# Redesigning a Nanobody Interface, One Mutant at a Time

The target is a DUF503 domain-containing protein from Bacillota, with this sequence: MFAGICRLGLILPEGNSLKEKRNIVKSIIERLRHRFNISIAEVERHDALRRAGIGFAVVSNEKSHLEKLIHSVVNHIELDGRVEIEFIEQEIL

The binder is a nanobody, numbered sequentially along the chain, and it started as: QVQLVESGGGLVQAGDSLRLSCAASGRTSILKIMAWFRQAPGKEREFVAAIGLSNGKTYYADSVRGRFTISKDNAKNTVNLRMNSLKSEDTAIYYCAAMLVATDTDYDDEELYTYWGQGTQVTVSS

Modelled complex:
């Protein structure tokens, strides 16, 4: 059994209110939750209007499947266009 | 958010050497692996070589092992492919690609590469 944990730091566009930031992050999380079989949440709340954190976890019996799933989630966030990824931290257990 | 630009392609004779470069710009700090793929006319795109950007570990397709060398230049955010002993079957469009997720096993899976360059033509005549 393999487990993957991934944490992403996100940068949001200028001019968003805190409410708009939360709506963008919530939308990203809900879209990912509907598309992928993952446990996902906002994991580091910043009072700064430009920063948010997302964490997700996945399990699989196959490391390659796990890596492809992590890639697909990260790629979906990167290509969303509403946020920029500041960093990606991953760990496979 | 990341742009990849290849350079160094051209027309060469069989047995010659050629050096390709891939310059990365933008938010390059999120990149984990950079690679070269190639596509010959009428064929599927195939893996050539990859390099891990943090650990420097290199990977090669069997068809190029011993002839091609991939390297990175951290100061210029570039990855280079030195191609020695070129053959006519090396004729292809060469693409630079970048992956956001580290792997030791799936470096040759083009589906895992998020960013792609426009390609540079390499033509090897006899």
């Amino acid at each position: 059994m393999f487990a993957g944990i991934c944490r992403l730091g996100l940068i949001l566009p200028e001019g968003n209110s805190l409410k708009e930031k939360r709506n963008i992050v919530k939308s990203i999380i809900e879209r990912l939750r509907h598309r992928f079989n993952i446990s996902i949440a906002e994991v580091e709340r910043h009072d700064a209007l430009r920063r948010a954190g997302i964490g997700f976890a996945v399990v699989s019996n196959e490391k390659s499947h796990l890596e492809k799933l992590i890639h697909s989630v990260v790629n979906h966030i990167e290509l969303d266009g509403r946020v920029e990824i500041e960093f990606i931290e991953q760990e496979i257990l | 958010q990341v742009q990849l630009v290849e350079s160094g392609g051209g027309l060469v004779q069989a047995g010659d050497s050629l050096r390709l470069s891939c310059a990365a710009s933008g938010r390059t700090s999120i990149l984990k692996i950079m690679a070269w793929f190639r596509q010959a006319p009428g064929k599927e795109r195939e893996f050539v070589a990859a390099i891990g950007l943090s650990n420097g570990k290199t990977y090669y397709a069997d068809s190029v092992r011993g002839r091609f060398t991939i390297s990175k230049d951290n100061a210029k955010n570039t990855v280079n492919l030195r191609m020695n002993s070129l053959k006519s079957e090396d004729t292809a469009i060469y693409y630079c690609a970048a992956m956001l997720v580290a792997t030791d096993t799936d470096y040759d899976d083009e589906e895992l590469y998020t960013y792609w360059g426009q390609g540079t033509q390499v033509t090897v005549s006899s």

Every structure and every binding effect described here was computed, not measured.

## 1. L112G

The first mutant replaced the leucine at position 112, in CDR3, with glycine. No change in binding was predicted, so the starting design remained the incumbent and L112 stayed. The leucine side chain had rested against the target's K68 and H71, while its backbone hydrogen-bonded to H71. Glycine kept only a marginal contact with H71. Elsewhere, the binder's D106 gained contact with the target's K68, which may have made up for part of the lost side chain.

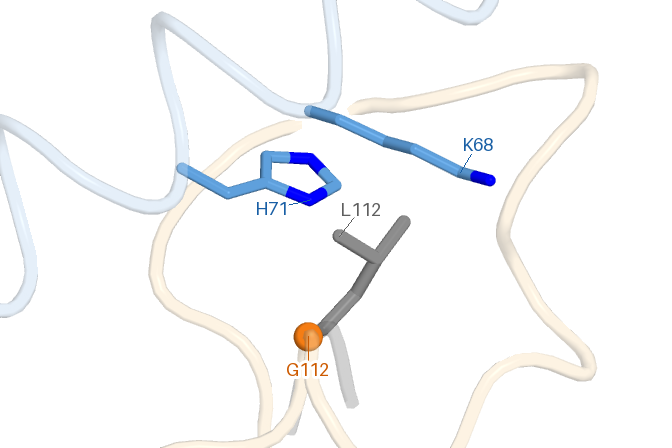
L112G in CDR3, near K68 and H71 of the target, with the old side chain gray, the new residue orange and the target blue. The close-ups each come from a single predicted structure, whose polar contacts are dashed; a bond that most other predictions lack is treated as absent in the text.

## 2. V101I

Next, the valine at CDR3 position 101 became isoleucine. This came out far ahead in the prediction and became the new incumbent, carrying I101 forward. V101 had sat against the target's I70, H71 and V74. I101 contacted E67, I70 and H71, though V74 dropped out. Around it, the binder's E111 formed a salt bridge with K68 and T114 gained contact with N75, while D106 lost its hydrogen bond to S64. Isoleucine is slightly larger than valine and just as nonpolar, so the likely benefit was more greasy surface against this helical patch.

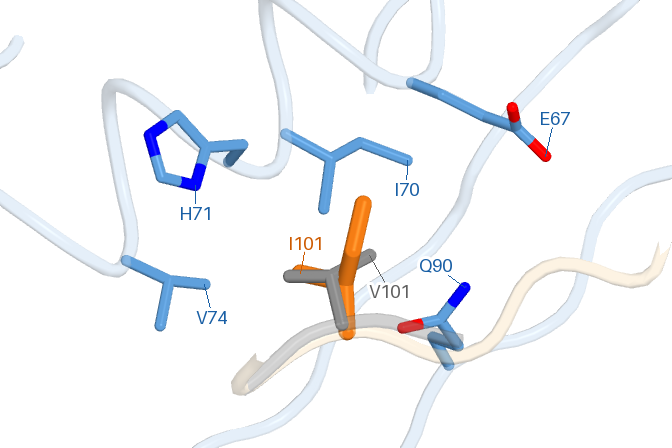
V101I, with target residues E67, I70, H71, V74 and Q90.

## 3. A102T + T103L

Two neighboring CDR3 substitutions were made together: alanine to threonine at 102 and threonine to leucine at 103. The pair brought a predicted loss, and neither was kept. T102 held the backbone hydrogen bond to the target's Q90 and added one from its side chain. T103 had hydrogen-bonded to E67, whereas L103 could only lie against it. I101 also lost its contact with E67, and E111 its salt bridge with K68, although D106 regained its hydrogen bond to S64. A nonpolar leucine is a poor partner for a charged glutamate, which may explain the loss, but this mutant could not separate the two substitutions.

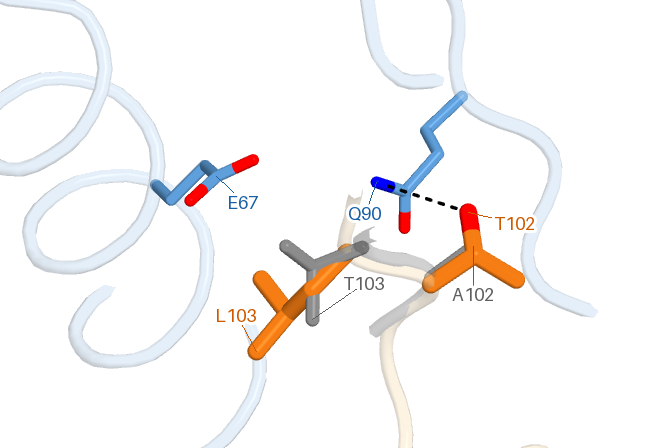
A102T and T103L, with target residues E67 and Q90.

## 4. A102T + L112M

A102T returned, this time alongside leucine to methionine at 112, also in CDR3. Computed binding went up, and the double mutant became the incumbent, with T102 and M112 carried forward. T102 again hydrogen-bonded to the target's Q90 through both backbone and side chain. M112 kept its predecessor's contacts with K68 and H71, including the backbone hydrogen bond, and added E67. I101 regained V74, T105 gained a hydrogen bond to E67, and D106 one to S64; E111 lost its salt bridge with K68. Methionine's long, flexible side chain plausibly helped it reach more of the helix, but the gain belongs to the pair.

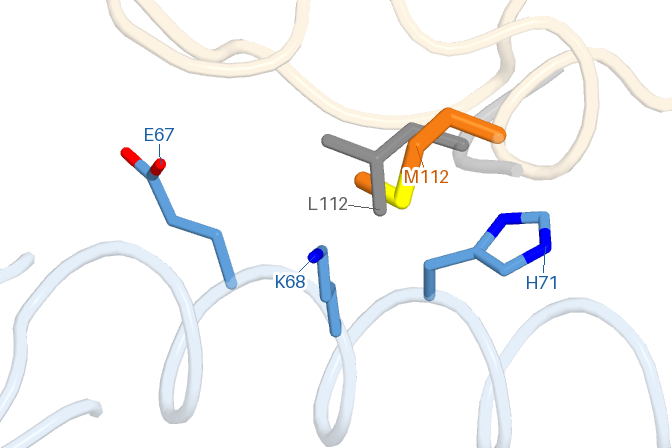
L112M, with target residues E67, K68 and H71.

## 5. T105W + E111H

This mutant put tryptophan in place of threonine at 105 and histidine in place of glutamate at 111, both in CDR3. It came out behind in the prediction, so T105 and E111 were retained. T105 had hydrogen-bonded to the target's E67; W105 merely grazed that residue. At 111, the backbone hydrogen bond to H71 survived the substitution. Tryptophan is far bulkier than threonine and may not have fitted the space, though a contribution from E111H cannot be excluded.

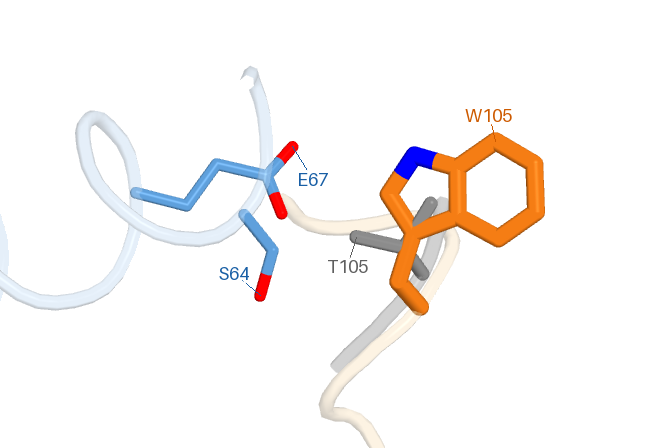
T105W, with target residues S64 and E67.

## 6. D104E

Here the aspartate at CDR3 position 104 was lengthened to glutamate, with its negative charge unchanged. The substitution was predicted to be tolerated, with binding about level, and the incumbent kept D104. That aspartate had formed a salt bridge with the target's K63 but also sat near the like-charged E67. E104 made no lasting contact with the target, and D106 lost its packing against S64 while keeping its hydrogen bond there. Losing an attraction and a repulsion together may have roughly balanced out.

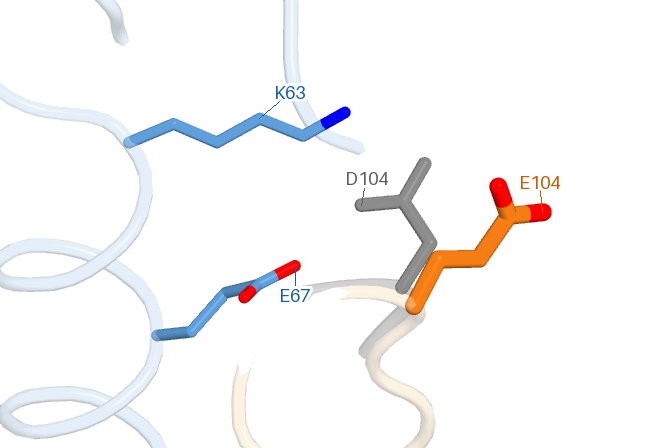
D104E, with target residues K63 and E67.

## 7. L100E + T105S + D106K + Y113K

Four CDR3 positions changed at once: leucine to glutamate at 100, threonine to serine at 105, aspartate to lysine at 106, and tyrosine to lysine at 113. The prediction was a large loss, and all four were dropped. In the incumbent, L100 had packed against the target's V74 and E78, T105 had hydrogen-bonded to E67, D106 had contacted S64 close to E67, and Y113 had only brushed H71. The model could not place this mutant reliably, so no new contacts can be read. One plausible problem was L100E, which brought a negative charge toward E78, but the four effects cannot be separated.

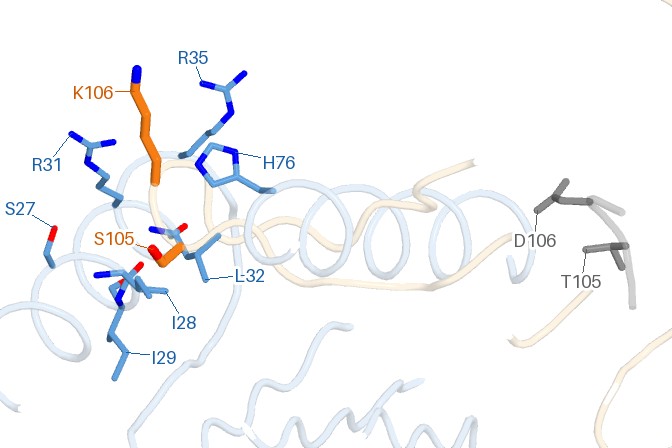
D106K and T105S, with the mutant laid onto the earlier design's pose and target residues S27, I28, I29, R31, L32, R35 and H76 drawn.

## 8. S29K + I30Y + L100I + T102I

This mutant combined two CDR1 substitutions, serine to lysine at 29 and isoleucine to tyrosine at 30, with two in CDR3, leucine and threonine each to isoleucine at 100 and 102. Computed binding went down sharply, and the incumbent stood. S29's slight contact with the target's E86 gave way to nothing steady from K29. Y30 kept I85 and added packing and a hydrogen bond to E78, while I100 held V74 and E78 and reached I88. I102 kept its backbone hydrogen bond to Q90 but, lacking a hydroxyl, lost the side-chain one. D106 also lost its packing against S64. With several contacts gained, the map does not account for so large a loss.

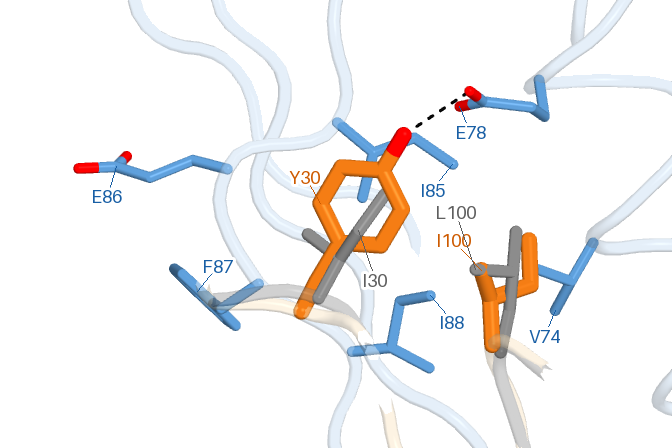
I30Y and L100I, with target residues V74, E78, I85, E86, F87 and I88.

## 9. R27F + I101L

Arginine 27, in CDR1, became phenylalanine, and isoleucine 101, in CDR3, became leucine. The pair was predicted to be severely damaging, so R27 and I101 stayed. R27 had formed a salt bridge with the target's E78, packed against E84, and hydrogen-bonded through its side chain to the backbone of I85. F27 retained only the packing on E84. L101 kept H71 and gained I70 and Q90, but lost E67 and V74. The binder's Q1 and L100 picked up contacts with E84 and I88, while D106 lost its packing on S64. An uncharged ring cannot replace arginine's attraction to glutamate, a likely part of the loss, though I101L may have shared in it.

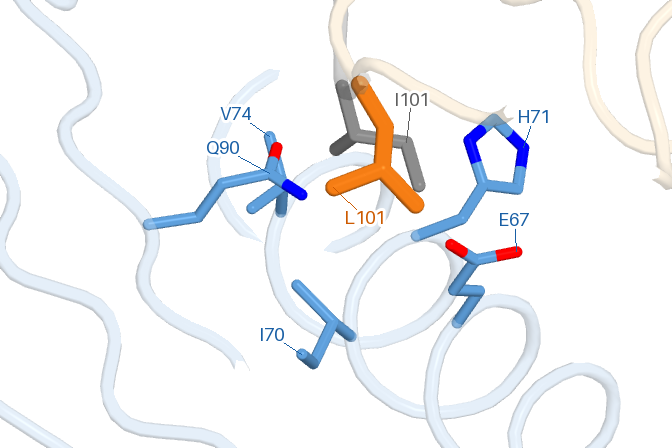
I101L, with target residues E67, I70, H71, V74 and Q90.

## 10. I33M + G56D + D104E + D106T

Four substitutions were spread over the loops: isoleucine to methionine at 33 in CDR1, glycine to aspartate at 56 in CDR2, and, in CDR3, aspartate to glutamate at 104 and aspartate to threonine at 106. The set brought a predicted gain, and all four joined the incumbent. Positions 33 and 56 had no steady target contact before or after. E104 kept the salt bridge with the target's K63 and added a backbone hydrogen bond to E67. T106 packed on S64 and K68 and hydrogen-bonded to E67 through both backbone and side chain. Nearby, T105 gained contact with K63 and S64, T103 exchanged its hydrogen bond to E67 for packing, and T102 lost its side-chain bond to Q90. Replacing D106 with a neutral residue removed a like charge near E67, a probable help, but the credit remains shared.

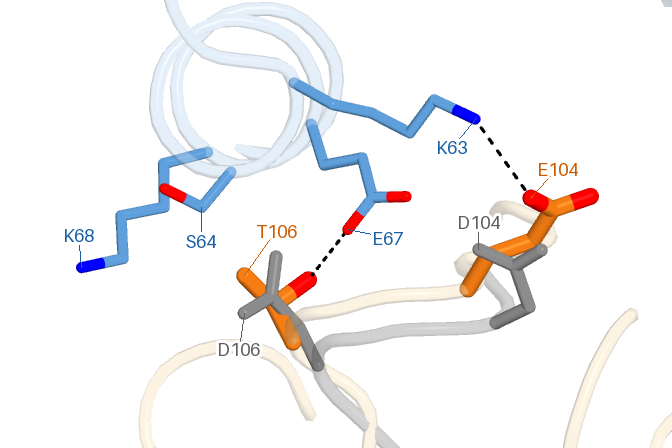
D106T and D104E, with target residues K63, S64, E67 and K68.

## 11. T103L

The threonine-to-leucine substitution at CDR3 position 103 was now made alone. Computed binding went down, and T103 was kept. Both side chains lay against the target's E67, so the direct contact looked much the same. L100 gained I88, but I101 lost its contact with E67. The nonpolar leucine probably suited the charged glutamate less well than threonine did, although the contacts give only a partial explanation.

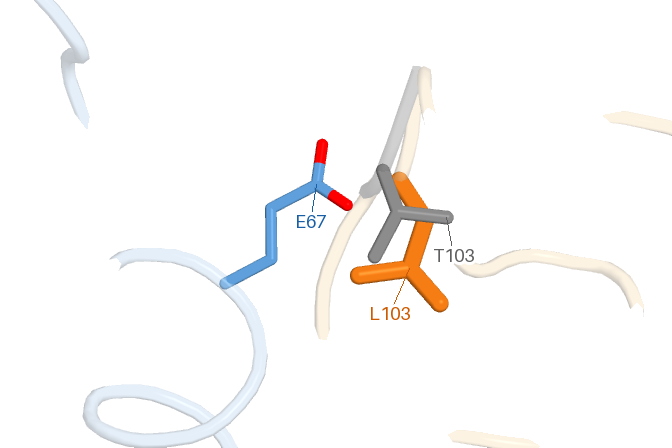
T103L, with target residue E67.

## 12. I30T + T114E

Isoleucine 30 in CDR1 became threonine, and threonine 114 in CDR3 became glutamate. A large loss was predicted, leaving the incumbent unchanged. T30 still rested against the target's I85. T114 had hydrogen-bonded to N75; E114 only skimmed H71, N75, E78 and L79. I101 also lost V74, and Y115 lost its packing against E78. Placing a negative charge near the target's own E78 was a likely liability, though I30T was not tested separately.

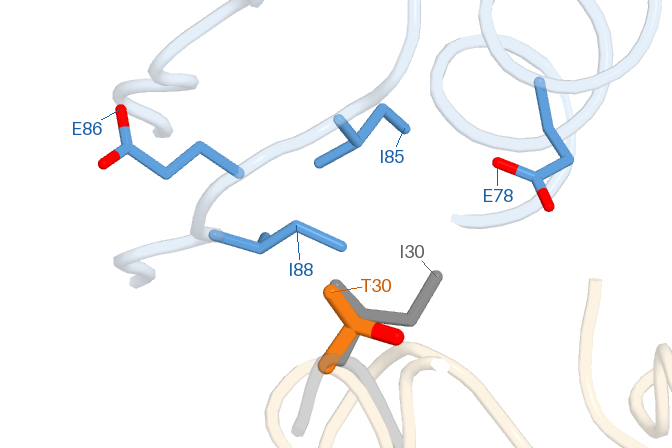
I30T, with target residues E78, I85, E86 and I88.

## 13. T103S + M112F

This double mutant changed threonine to serine at 103 and methionine to phenylalanine at 112, both in CDR3. It fell far behind in the prediction, and T103 and M112 remained. S103 hydrogen-bonded to the target's E67, where T103 had only packed. F112 kept its contacts with K68 and H71, including the backbone hydrogen bond, but lost E67. T105 gained packing on E67, while T106 lost its packing on S64 and side-chain hydrogen bond to E67, and E111 lost its backbone hydrogen bond to H71. Phenylalanine's rigid ring may have adapted less readily than flexible methionine, but the pair leaves this unproven.

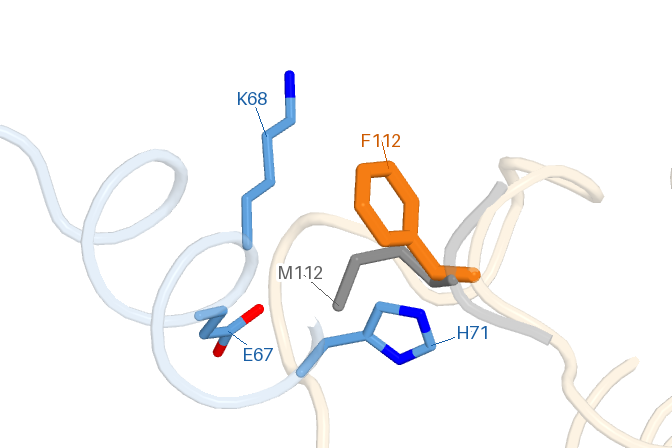
M112F, with target residues E67, K68 and H71.

## 14. I30F + T105V

Phenylalanine replaced isoleucine at 30 in CDR1, and valine replaced threonine at 105 in CDR3. Predicted binding was essentially level, so neither substitution was adopted. F30 kept the target's I85 and added E78 and I88. V105 packed on K63, S64 and E67 and preserved the backbone hydrogen bond to E67, but lost threonine's side-chain hydrogen bonds to E67 and to the backbone of S64. The larger nonpolar surface at 30 may have offset the missing hydroxyl at 105.

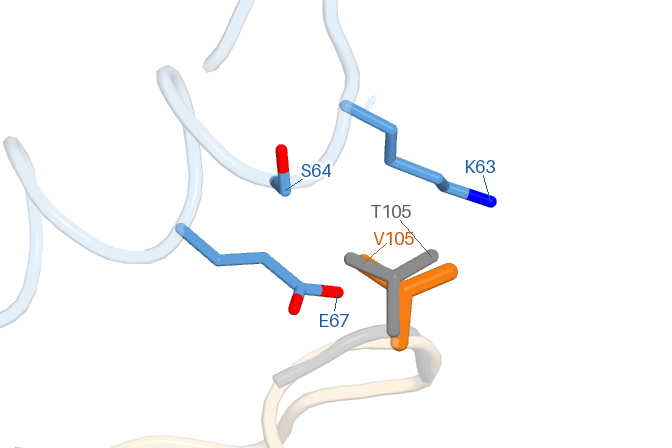
T105V, with target residues K63, S64 and E67.

## 15. I101N + T102Y + D109Y + M112W

Four CDR3 residues changed together: isoleucine to asparagine at 101, threonine to tyrosine at 102, aspartate to tyrosine at 109, and methionine to tryptophan at 112. The combination was predicted to be highly damaging and was discarded. I101 had packed on the target's E67, I70, H71 and V74, and M112 on E67, K68 and H71. T102 and M112 had also made backbone hydrogen bonds, to Q90 and H71, while D109 had touched K68 only lightly. No dependable placement emerged for the mutant. Polar asparagine was probably a poor match for I70 and V74, but it was one change among four.

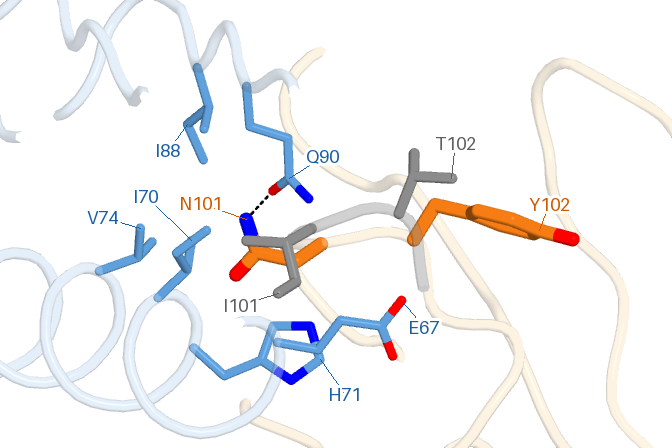
I101N and T102Y, with target residues E67, I70, H71, V74, I88 and Q90.

## 16. R27K + I101G + T114R + Y115F

This mutant joined arginine to lysine at 27 in CDR1 with three CDR3 substitutions: isoleucine to glycine at 101, threonine to arginine at 114, and tyrosine to phenylalanine at 115. Another large loss was predicted, and the incumbent kept its original residues. R27 had bridged the target's E78 and E84, I101 had packed on the E67–V74 stretch, T114 had hydrogen-bonded to N75, and Y115 had both packed on and hydrogen-bonded to E78. The mutant's pose was too uncertain to show replacements. Glycine removed the whole nonpolar side chain at 101, a plausible contributor that the set does not isolate.

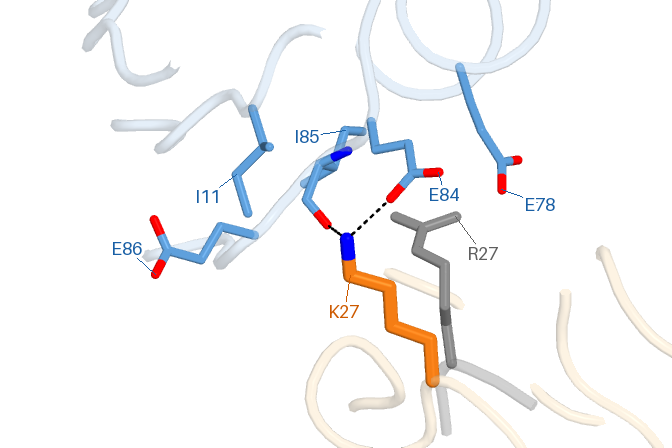
R27K, with target residues I11, E78, E84, I85 and E86.

## 17. I101R

A single substitution placed arginine at CDR3 position 101. It was predicted to be strongly damaging, and I101 was retained. The isoleucine had packed on the target's E67, I70, H71 and V74. The arginine mutant had no trustworthy pose, so its contacts are unknown. Although E67 is negative, a charged side chain was probably ill suited to the nonpolar I70 and V74. Here the loss can be assigned to position 101 alone.

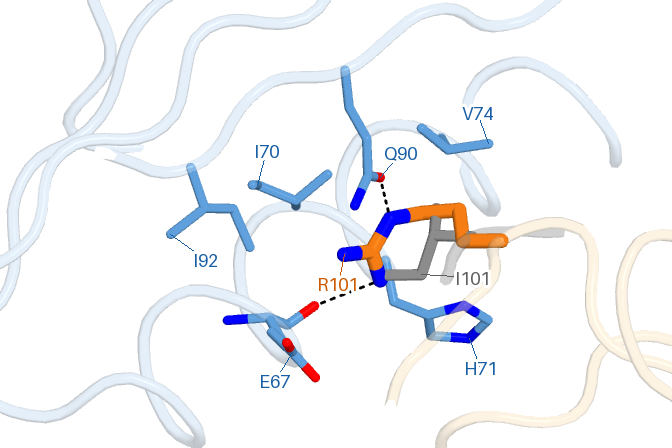
I101R, with target residues E67, I70, H71, V74, Q90 and I92.

## 18. L100A + I101M + T102V + E104Q

The last mutant altered four consecutive or nearby CDR3 residues: leucine to alanine at 100, isoleucine to methionine at 101, threonine to valine at 102, and glutamate to glutamine at 104. Computed binding dropped steeply, and none was kept. L100 had packed on the target's V74 and E78, I101 on E67, I70, H71 and V74; T102 had made a backbone hydrogen bond to Q90, and E104 a salt bridge with K63. Again the model gave no reliable arrangement. Neutral glutamine could not preserve that salt bridge, one possible reason among several.

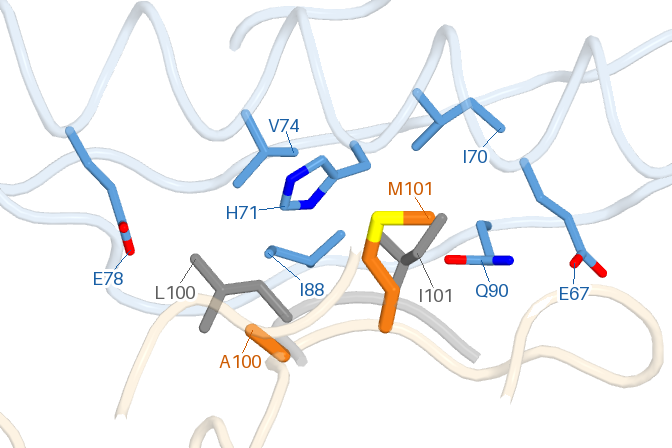
I101M and L100A, with target residues E67, I70, H71, V74, E78, I88 and Q90.

## The final design

The tenth mutant finished as the overall best, with a large predicted gain over the starting design. It carried V101I, A102T, L112M, I33M, G56D, D104E and D106T, and its sequence was: QVQLVESGGGLVQAGDSLRLSCAASGRTSILKMMAWFRQAPGKEREFVAAIGLSNDKTYYADSVRGRFTISKDNAKNTVNLRMNSLKSEDTAIYYCAAMLITTETTYDDEEMYTYWGQGTQVTVSS

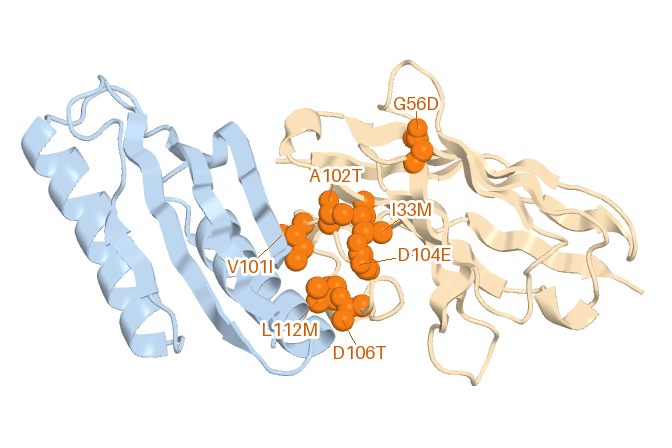
The whole final complex, with the target pale blue, the binder pale orange, and side chains that differ from the start shown as orange spheres.

## What this target wants from a binder

The predictions favored a compact nonpolar anchor at 101, set against the target's E67, I70, H71 and V74. Isoleucine beat valine on its own, and arginine alone was strongly damaging. Leucine, asparagine, glycine and methionine appeared only in combinations that lost heavily. Leucine at 100 also looked worth keeping, though its replacements were never isolated.

Near E67, the predictions favored small, polar residues. Threonine was better than leucine at 103, and threonine at 106 belonged to a winning set that removed a negative charge. Glutamate at 104 suited K63 within that set, but was merely neutral alone. At 105, threonine remained a sound choice: tryptophan came with a loss, while valine was tolerated alongside I30F.

At 112, methionine was part of a gain, whereas phenylalanine and tryptophan appeared in large losses. Glycine had matched leucine there in the original design, so the side chain's importance is uncertain. Threonine at 102 is similarly unresolved, having appeared in one gain and one loss.

Toward the target's E78 and E84, arginine at 27 offered fitting charge, and T114 and Y115 offered hydrogen bonds. Extra negative charge near E78 is best avoided, though that advice rests on combined substitutions.